# A nanobody on SixA, one change at a time

The target is the phosphohistidine phosphatase SixA from Planctomycetota.

Target sequence: MRLYLVRHGDARPKSEDPQRHLSATGRTQAHRMADFLRPLGLRVGAIWHSTRVRAMETAACLSGAVTADDGLIERDDLAPKDPVDTMVRAVRKSDRDLMIVGHLPYLGNLASKLLTGDEEAVGLRFAPAAAICLRFDAQDGWRINWMVTPALAGGTAR

Starting binder, a nanobody (numbers run straight along each chain as shown): QVQLVESGGGLVQPGGSLRLSCVDSRSIAGAIALNWYRQAPGKERELVAALFPGTDPYYADSVKGRFTISRDNAKNTVYLQMRDLKPEDTAVYYCNLVLRGARGGNPWGQGTQVTVSS

Here is the predicted structure of the unmutated complex.
């Protein structure tokens, strides 16, 4: 099983946009990631995203590059500081690959919990719109398969 | 079943204009995003324009200032107005609606061919 964890793209400051839509930079970041992922032919059961507009918009950008059988699904347990244990159980019950678009620290805590059993054991750095693929098999458990950032995918930002 | 139909393509000279239309049997009013993609021969499909509710449209750098995405909810139609067309705009153009929770994903239509040549 493969699990794709994606941090939302850069968002407008709350002082300028109370709902914090993606900034122009954030839309570019998300589309660069979509372009990078498109030739990989990824297929997931669904793209789960948080209730935050910046996560929804990032998921929408990726939906043109990733085939999601059930489309985009909003979840109320993906807020930045929500507990991860409900999601750990949901991921373990899934018989299909999944993509989750969300926030820090949540995605780092989720990845650490899957990899080690301890949500605080591993610090994973997610740039805006960065994606991490985790892979599960019965022999080895959860492992990091790959990590990519929009800067690496586009070759333009440093 | 989703029936998404693109139209309005054709042969045009460089500098010319075309307006593409996309009609979907589903209501576009509830869509998370309304997109136009294109695929040139031997290339990957690329996003050209996207319209998100409550935000300004997104355009690929190659088409900024020349293409305009819009919608008409009453006609259930998405448009792509293309101006100052160039030979590198030659491609099959696809529209795509991103709907929350759509089973079977967001399927592609047949596309409409745009050919820009002198």

The structures and binding effects described here are all computed by models, and none has been measured in an experiment.

## Step 1: Ala33Val/Arg100Lys/Arg103Tyr/Gly105Tyr

I need a binder at least as good as the working design, which for now is the starting nanobody. Does the Ala33Val/Arg100Lys/Arg103Tyr/Gly105Tyr variant clear that bar?

Prediction: No, it falls short, and the starting nanobody stays the working design. Ala33 is in CDR1 and only grazes the target's Ala60. The other three positions are in CDR3, where Arg100 forms a salt bridge with the target's Glu74, Arg103 forms one with its Asp70, and Gly105 just touches Ala68 and Asp69. The model can't place the variant reliably, so its new contacts are unknown. Arg103Tyr does remove a positive charge that faced an acid, which may contribute, but four changes came together and none can be singled out.

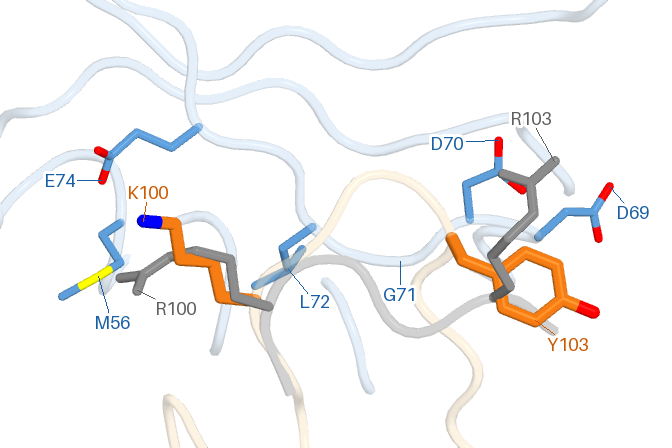
Arg100Lys and Arg103Tyr laid onto the earlier pose, near the target's Met56, Asp69, Asp70, Leu72 and Glu74, with the old side chains gray, the new ones orange and the target's residues blue. The close-ups each come from a single predicted structure, whose polar contacts are dashed; a bond that most other predictions lack is treated as absent in the text.

## Step 2: Ile32Phe

Before I put Ile32Phe on the order sheet, tell me: does it hurt binding to the target?

Prediction: Yes, binding suffers badly, and the working design is unchanged. Ile32, in CDR1, rests against the target's Met56, one greasy side chain against another. Phe is greasy too, so loss of oiliness can't be the explanation. It is bulkier and flat, and my inference is that the space beside Met56 doesn't accommodate that shape. The model gives no dependable placement to check this against.

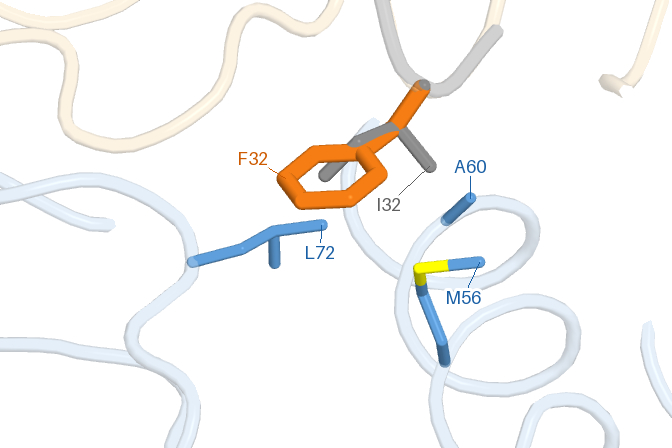
Ile32Phe laid onto the earlier pose, beside the target's Met56, Ala60 and Leu72.

## Step 3: Tyr58Glu/Leu99His/Gly101Leu/Gly105Ile

Does Tyr58Glu/Leu99His/Gly101Leu/Gly105Ile undermine what the working design already does well against the target?

Prediction: Yes, it undermines it severely, so the working design stays put. Tyr58, in CDR2, lies against the target's Arg27 and His31. In CDR3, Gly101 shares a backbone-to-backbone hydrogen bond with Leu72, Gly105 makes slight contact with Ala68 and Asp69, and Leu99 has no steady target contact. An acid near Arg27 sounds reasonable on charge alone, so the fault may lie with the CDR3 changes. That is only a guess, because the variant has no trustworthy pose and the four changes aren't separated.

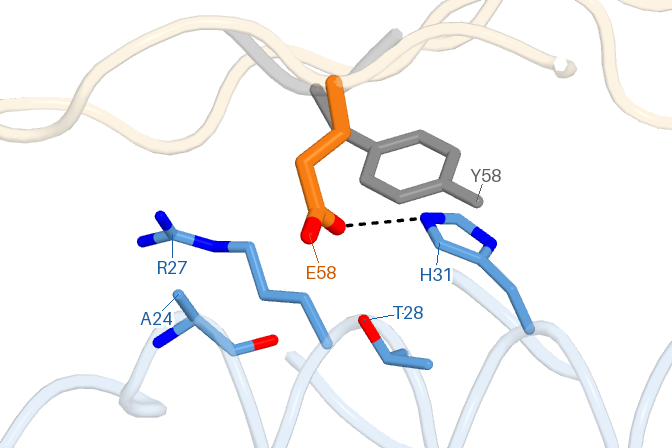
Tyr58Glu near the target's Ala24, Arg27, Thr28 and His31.

## Step 4: Ala33Met

So if I introduce Ala33Met, does binding go down?

Prediction: No, it goes up, and Ala33Met joins the working design. The small Ala33 of CDR1 merely grazed the target's Ala60. Met33 reaches further and nestles against His31, Ala60 and Cys61. A long, flexible, greasy side chain plausibly fills space that Ala left open. There are costs elsewhere: Thr55 loses its contact with His21, Tyr58 loses Arg27, and Arg100 gives up its salt bridge with Glu74 to lie against Met56. The overall prediction is still a plain gain.

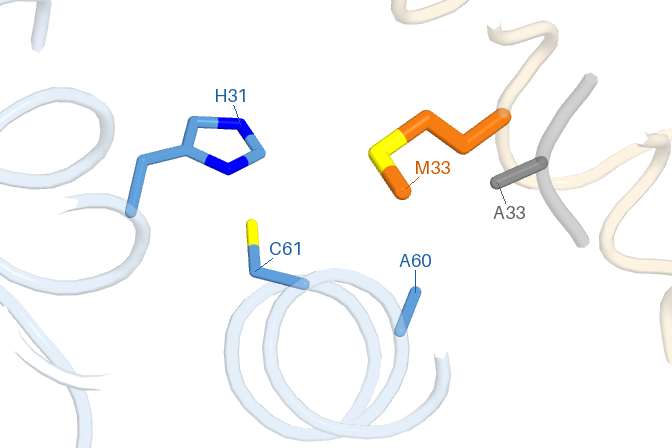
Ala33Met near the target's His31, Ala60 and Cys61.

## Step 5: Ala50Thr/Tyr58Thr/Val98Leu/Ala102Asn

Should I expect Ala50Thr/Tyr58Thr/Val98Leu/Ala102Asn to leave binding to the target intact, or change it?

Prediction: Change it, much for the worse; the working design keeps its Met33 and takes on nothing new. In CDR2, Ala50 lightly touches the target's His31 and Tyr58 lies against it. In CDR3, Val98 sits on Ala60 and Ala102 brushes Leu72. Tyr58Thr gives up a large aromatic ring, a possible source of the loss. Val98Leu is a mild swap on paper, yet it can't be cleared or blamed here, since the model finds no reliable pose for the group.

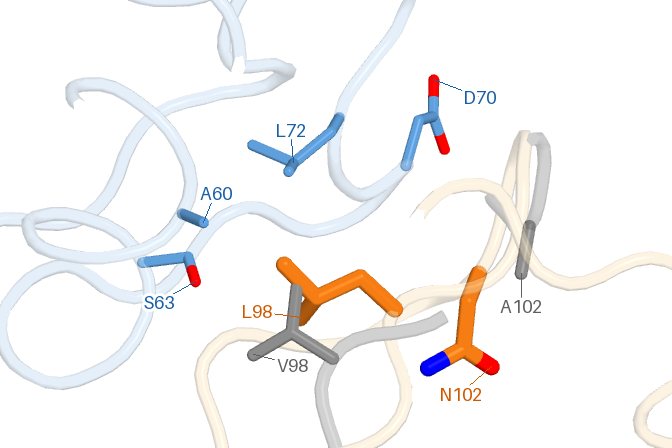
Val98Leu and Ala102Asn near the target's Ala60, Ser63, Asp70 and Leu72.

## Step 6: Ile32Trp/Phe52Thr/Thr55Trp/Ala102Trp

Give a verdict on Ile32Trp/Phe52Thr/Thr55Trp/Ala102Trp: tighter, looser, or same binding?

Prediction: Looser, by a wide margin, and the working design stands. Ile32 touches the target's Met56 and Ala60, while Phe52, in CDR2, covers Arg27, Glu57 and Cys61. Thr55 and Ala102 have only light contact, with Arg27 and Leu72 respectively. Three bulky Trp side chains arrive at once, and crowding is a fair suspicion, especially as the smaller Phe already fared badly at position 32. No dependable pose emerges to show which change matters most.

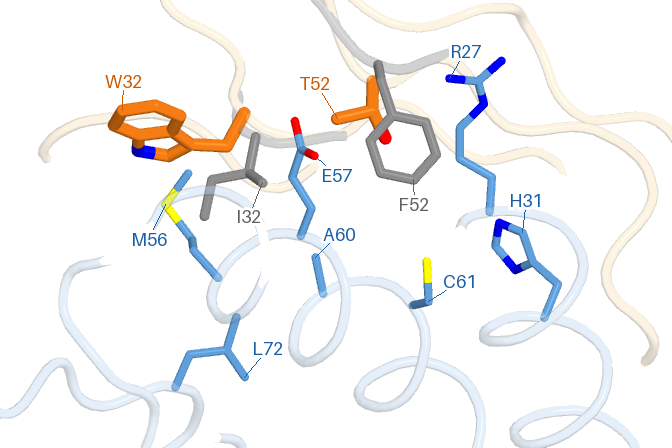
Phe52Thr and Ile32Trp laid onto the earlier pose, near the target's Arg27, His31, Met56, Glu57, Ala60, Cys61 and Leu72.

## Step 7: Met33Arg

Does the Met33Arg variant, a single change in CDR1, match the working design or better it?

Prediction: No, it falls far short, and Met33 stays. Met33 lies against the target's His31, Ala60 and Cys61. Arg is also long and flexible, so reach isn't the obvious problem. The likelier one is charge: Arg brings a positive charge to a spot where a greasy side chain was doing well. The model doesn't commit to a position for the variant, so this remains an inference.

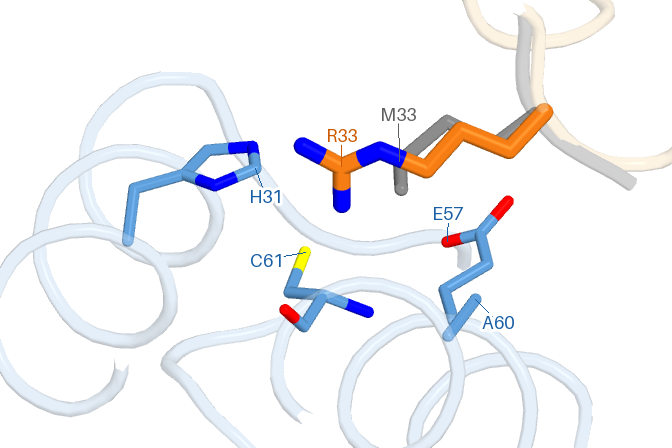
Met33Arg laid onto the earlier pose, near the target's His31, Glu57, Ala60 and Cys61.

## Step 8: Tyr58Asp

Before Tyr58Asp goes on the order sheet, the same question: does it hurt binding to the target?

Prediction: No, it actually helps, and by a large margin, so Asp58 enters the working design. Tyr58, in CDR2, was lying against the target's His31. Asp58 touches both Arg27 and His31, forming a salt bridge with the first and a hydrogen bond with the second. A negative charge beside a positive Arg is a natural match, and probably the main reason for the gain. Met33 loses its contact with His31 in the process.

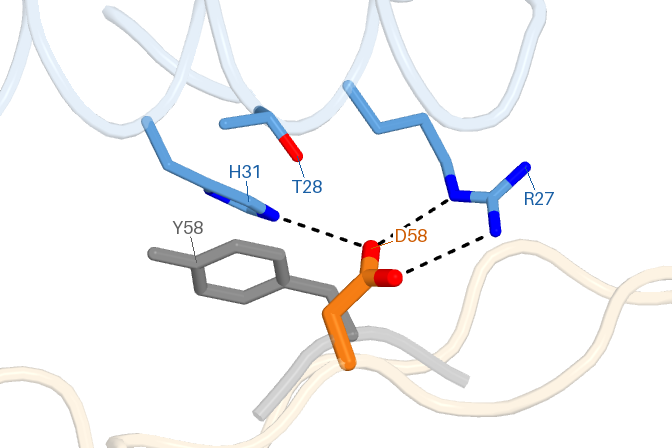
Tyr58Asp near the target's Arg27, Thr28 and His31.

## Step 9: Ile32Val/Phe52Leu/Arg100Asp/Ala102Pro

Does Ile32Val/Phe52Leu/Arg100Asp/Ala102Pro undermine the strengths of the working design?

Prediction: Yes, it undermines them heavily, and the working design doesn't move. Ile32 touched the target's Met56, Glu57 and Ala60; Val32 keeps only Met56. Phe52 covered Arg27, Glu57 and Cys61; Leu52 loses Cys61. Arg100 trades its contact with Met56 for a hydrogen bond to His49 as Asp, but now sits near Glu74, acid near acid. Pro102 loses Ala102's light touch on Asp70. Some CDR3 contacts are gained, including backbone hydrogen bonds from Gly101 to Leu72 and Gly105 to Asp69, yet they don't rescue the prediction. The repulsion at Glu74 may contribute, though the combination hides each share.

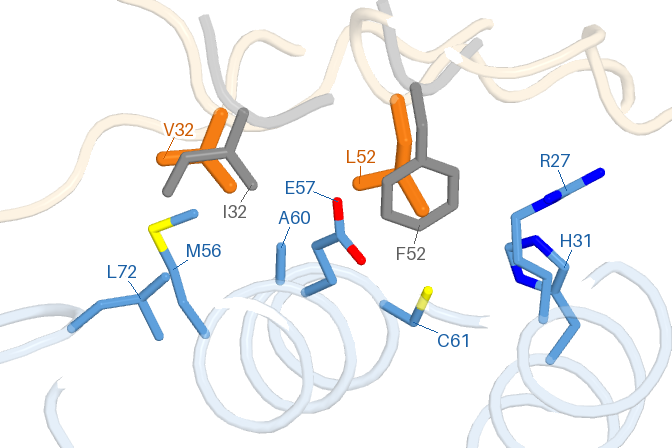
Phe52Leu and Ile32Val near the target's Arg27, His31, Met56, Glu57, Ala60, Cys61 and Leu72.

## Step 10: Ile32Asp

So if I introduce Ile32Asp on its own, does binding drop?

Prediction: Yes, it drops sharply, and Ile32 is kept. The Ile touched the target's Met56, Glu57 and Ala60, whereas Asp32 holds on to Met56 alone. Arg100 regains its salt bridge with Glu74 and Gly101 its backbone hydrogen bond with Leu72, so a list of contacts would look respectable. The likely trouble is a charged side chain set against greasy Met56, where it has no suitable partner.

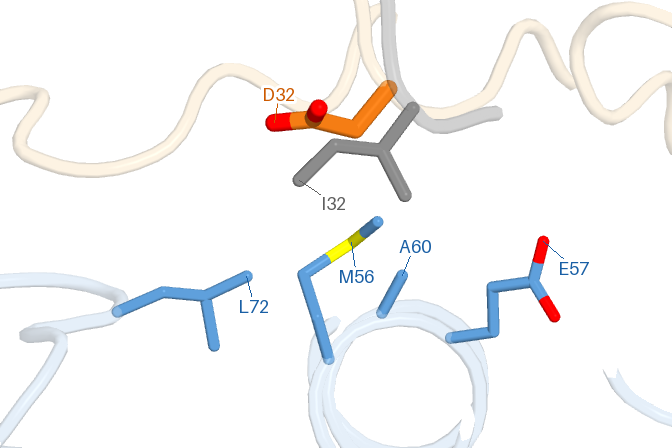
Ile32Asp near the target's Met56, Glu57, Ala60 and Leu72.

## Step 11: Phe52Met/Gly54Tyr/Thr55Ser/Leu99Tyr

Should I expect Phe52Met/Gly54Tyr/Thr55Ser/Leu99Tyr to leave binding intact, or shift it?

Prediction: Shift it, for the better, and all four changes join the working design. Three are in CDR2. Met52 keeps Glu57 but gives up Phe52's contacts with Arg27 and Cys61. Tyr54, where Gly had no steady contact, lies against the target's His21, and its backbone hydrogen-bonds to Arg12. Ser55 hydrogen-bonds to Arg12 and Arg27, where Thr55 barely met Arg27. Tyr99, in CDR3, touches the target no more steadily than Leu99 did. The new polar contacts with the two Arg residues are a plausible source of the gain, but the four changes were never separated.

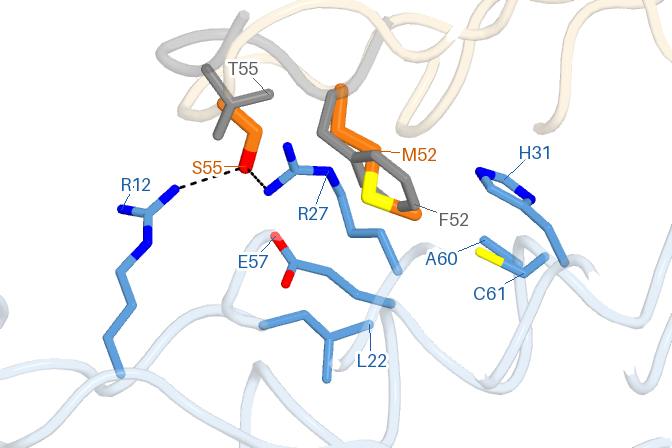
Phe52Met and Thr55Ser near the target's Arg12, Leu22, Arg27, His31, Glu57, Ala60 and Cys61.

## Step 12: Ser55Ile/Asp58Asn/Ala102Gly/Gly104Asp

Give a verdict on Ser55Ile/Asp58Asn/Ala102Gly/Gly104Asp: does the predicted binding get tighter, looser, or stay the same?

Prediction: Looser, by a lot, and the working design is retained. Ile55 loses Ser55's hydrogen bonds to the target's Arg12 and Arg27. Asn58 loses Asp58's salt bridge with Arg27 and only skims His31. In CDR3, Asp104 no longer makes Gly104's backbone hydrogen bond with Asp69, and Gly102 loses Ala102's faint contacts. The whole binder also settles differently on the target. Removing the negative charge at 58 probably hurts, but this group can't prove it.

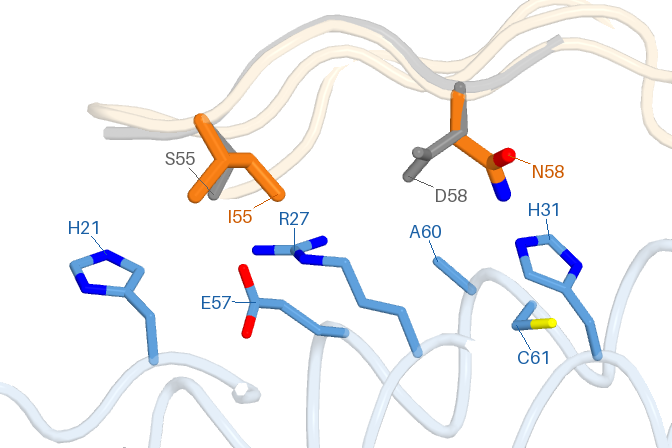
Ser55Ile and Asp58Asn, with the old binder laid onto the new pose, near the target's His21, Arg27, His31, Glu57, Ala60 and Cys61.

## Step 13: Ser55Lys

Is the Ser55Lys variant at least as good as the working design?

Prediction: No, it falls well short, and Ser55 remains. Ser55 hydrogen-bonds to the target's Arg12 and Arg27; Lys55 loses both and just grazes Glu57. The binder's placement shifts too, costing Ile32 its contact with Ala60 and Met33 its contact with Cys61. Like charges repel, so a positive Lys is an unlikely neighbor for two Arg residues, which is the simplest explanation.

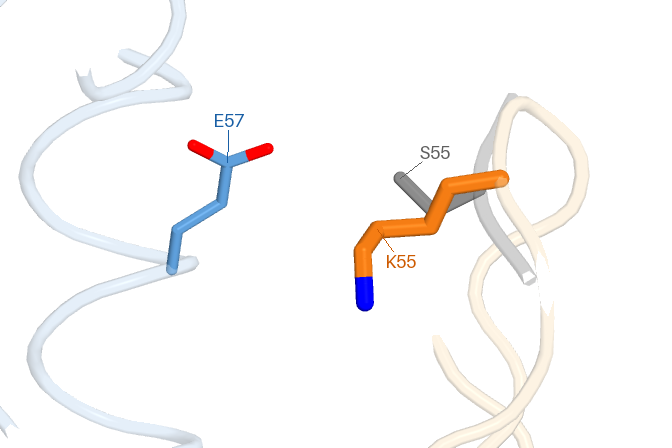
Ser55Lys, with the old binder laid onto the new pose, near the target's Glu57.

## Step 14: Gly101Ala

Does Gly101Ala, a small change in CDR3, hurt binding to the target?

Prediction: No, it's essentially neutral, and the working design keeps Gly101. The backbone-to-backbone hydrogen bond with the target's Leu72 is there before and after. That bond doesn't depend on a side chain, and Ala adds very little bulk, so an even result makes sense.

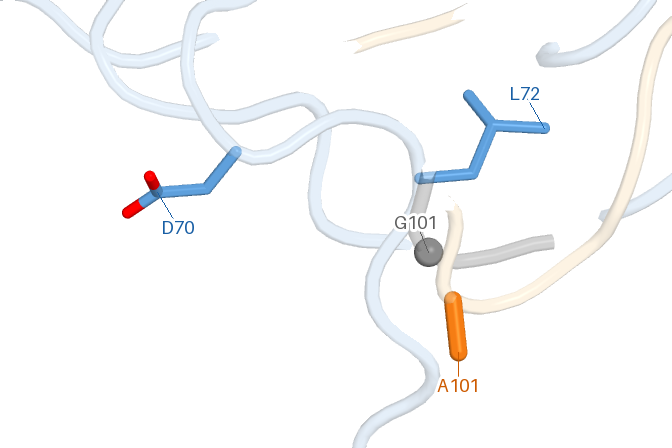
Gly101Ala near the target's Asp70 and Leu72.

## Step 15: Ile32Tyr/Ser55Leu/Gly101Phe/Gly104Ser

Does Ile32Tyr/Ser55Leu/Gly101Phe/Gly104Ser weaken what the working design has built?

Prediction: Yes, it weakens it greatly, and nothing is carried forward. At stake are Ile32's contacts with the target's Met56 and Ala60, Ser55's hydrogen bonds to Arg12 and Arg27, and the backbone hydrogen bonds of Gly101 with Leu72 and Gly104 with Asp69. The variant has no reliable pose, so which of these survive is unknown. Ser55Leu removes a polar group that faced two Arg residues, one likely cost among several that can't be told apart.

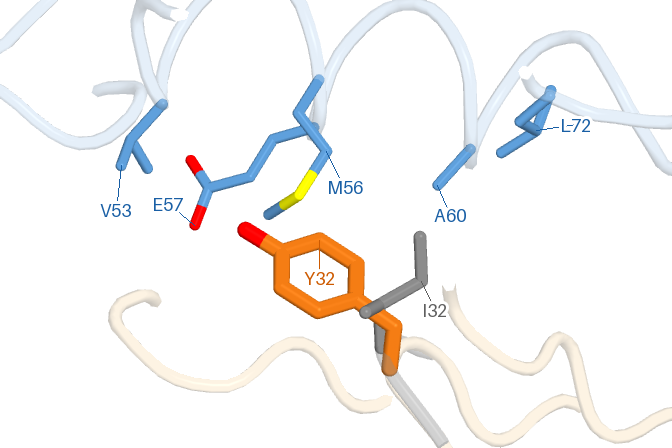
Ile32Tyr laid onto the earlier pose, near the target's Val53, Met56, Glu57, Ala60 and Leu72.

## Step 16: Met33Asn

So if Met33 becomes Asn, does binding go down?

Prediction: Yes, it drops, plainly though not drastically, and Met33 stays. Met33 lies snugly against the target's Ala60 and Cys61, while Asn33 only skims them. Asn is shorter and polar, so it probably covers this greasy patch less well.

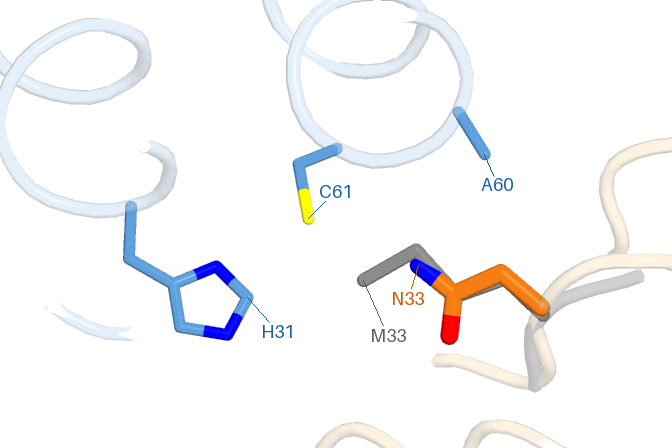
Met33Asn near the target's His31, Ala60 and Cys61.

## Step 17: Asp58Ala

Should I expect Asp58Ala to leave binding as it is, or alter it?

Prediction: Alter it, for the worse, and Asp58 is kept. Ala58 has no steady contact with the target, so the salt bridge with Arg27 and the hydrogen bond to His31 both vanish. With only one change made, the loss can be tied to this position, and the missing charge is the likely reason.

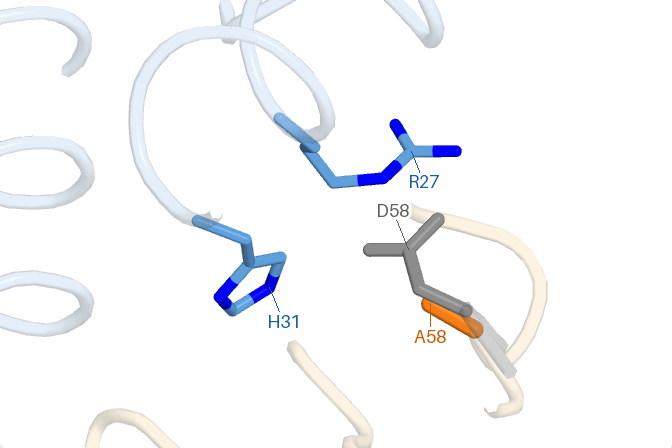
Asp58Ala near the target's Arg27 and His31.

## The best design

The overall best is the working design from step 11. It carries Ala33Met, Phe52Met, Gly54Tyr, Thr55Ser, Tyr58Asp and Leu99Tyr, and is predicted to bind far better than the starting nanobody.

Final sequence: QVQLVESGGGLVQPGGSLRLSCVDSRSIAGAIMLNWYRQAPGKERELVAALMPYSDPDYADSVKGRFTISRDNAKNTVYLQMRDLKPEDTAVYYCNLVYRGARGGNPWGQGTQVTVSS

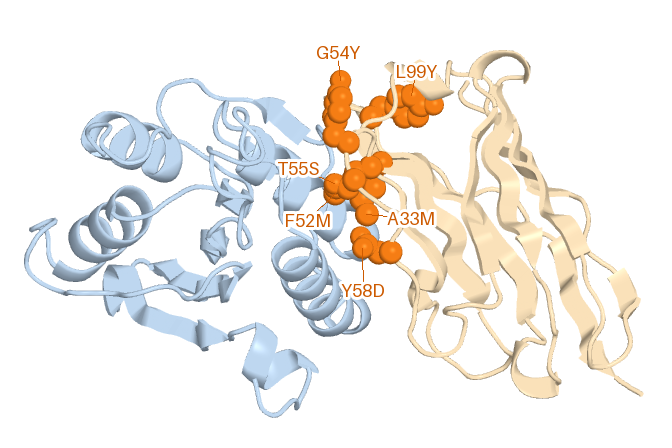
The whole final complex, with the target pale blue, the binder pale orange and the side chains that differ from the start shown as orange spheres.

## What this target wants from a binder

The predictions favor a negative charge facing the target's Arg27 and His31. Asp58 provides it, and replacing it with Ala alone costs binding. Glu58 failed only in a group, so it remains unsettled.

Next to the target's Met56 and Ala60, they favor Ile at 32. Phe and Asp each fail there alone, and Val, Trp and Tyr fail in company. At 33 they favor a long, greasy side chain: Met beats Ala, Asn and Arg in single changes.

Near the target's Arg12 and Arg27, a small polar Ser55 looks suitable and a positive Lys is best avoided. Ile and Leu at 55 appear only in losing groups. Met52, Tyr54 and Tyr99 arrived together with Ser55, so their separate worth is unknown.

In CDR3, the backbone hydrogen bonds of Gly101 with Leu72 and Gly104 with Asp69 seem worth protecting. Ala is tolerated at 101; larger residues there, and any replacement at 104, were seen only in losing groups. Val98 on Ala60 and Arg100 on Met56 complete the contacts, and the predictions give no reason to disturb them.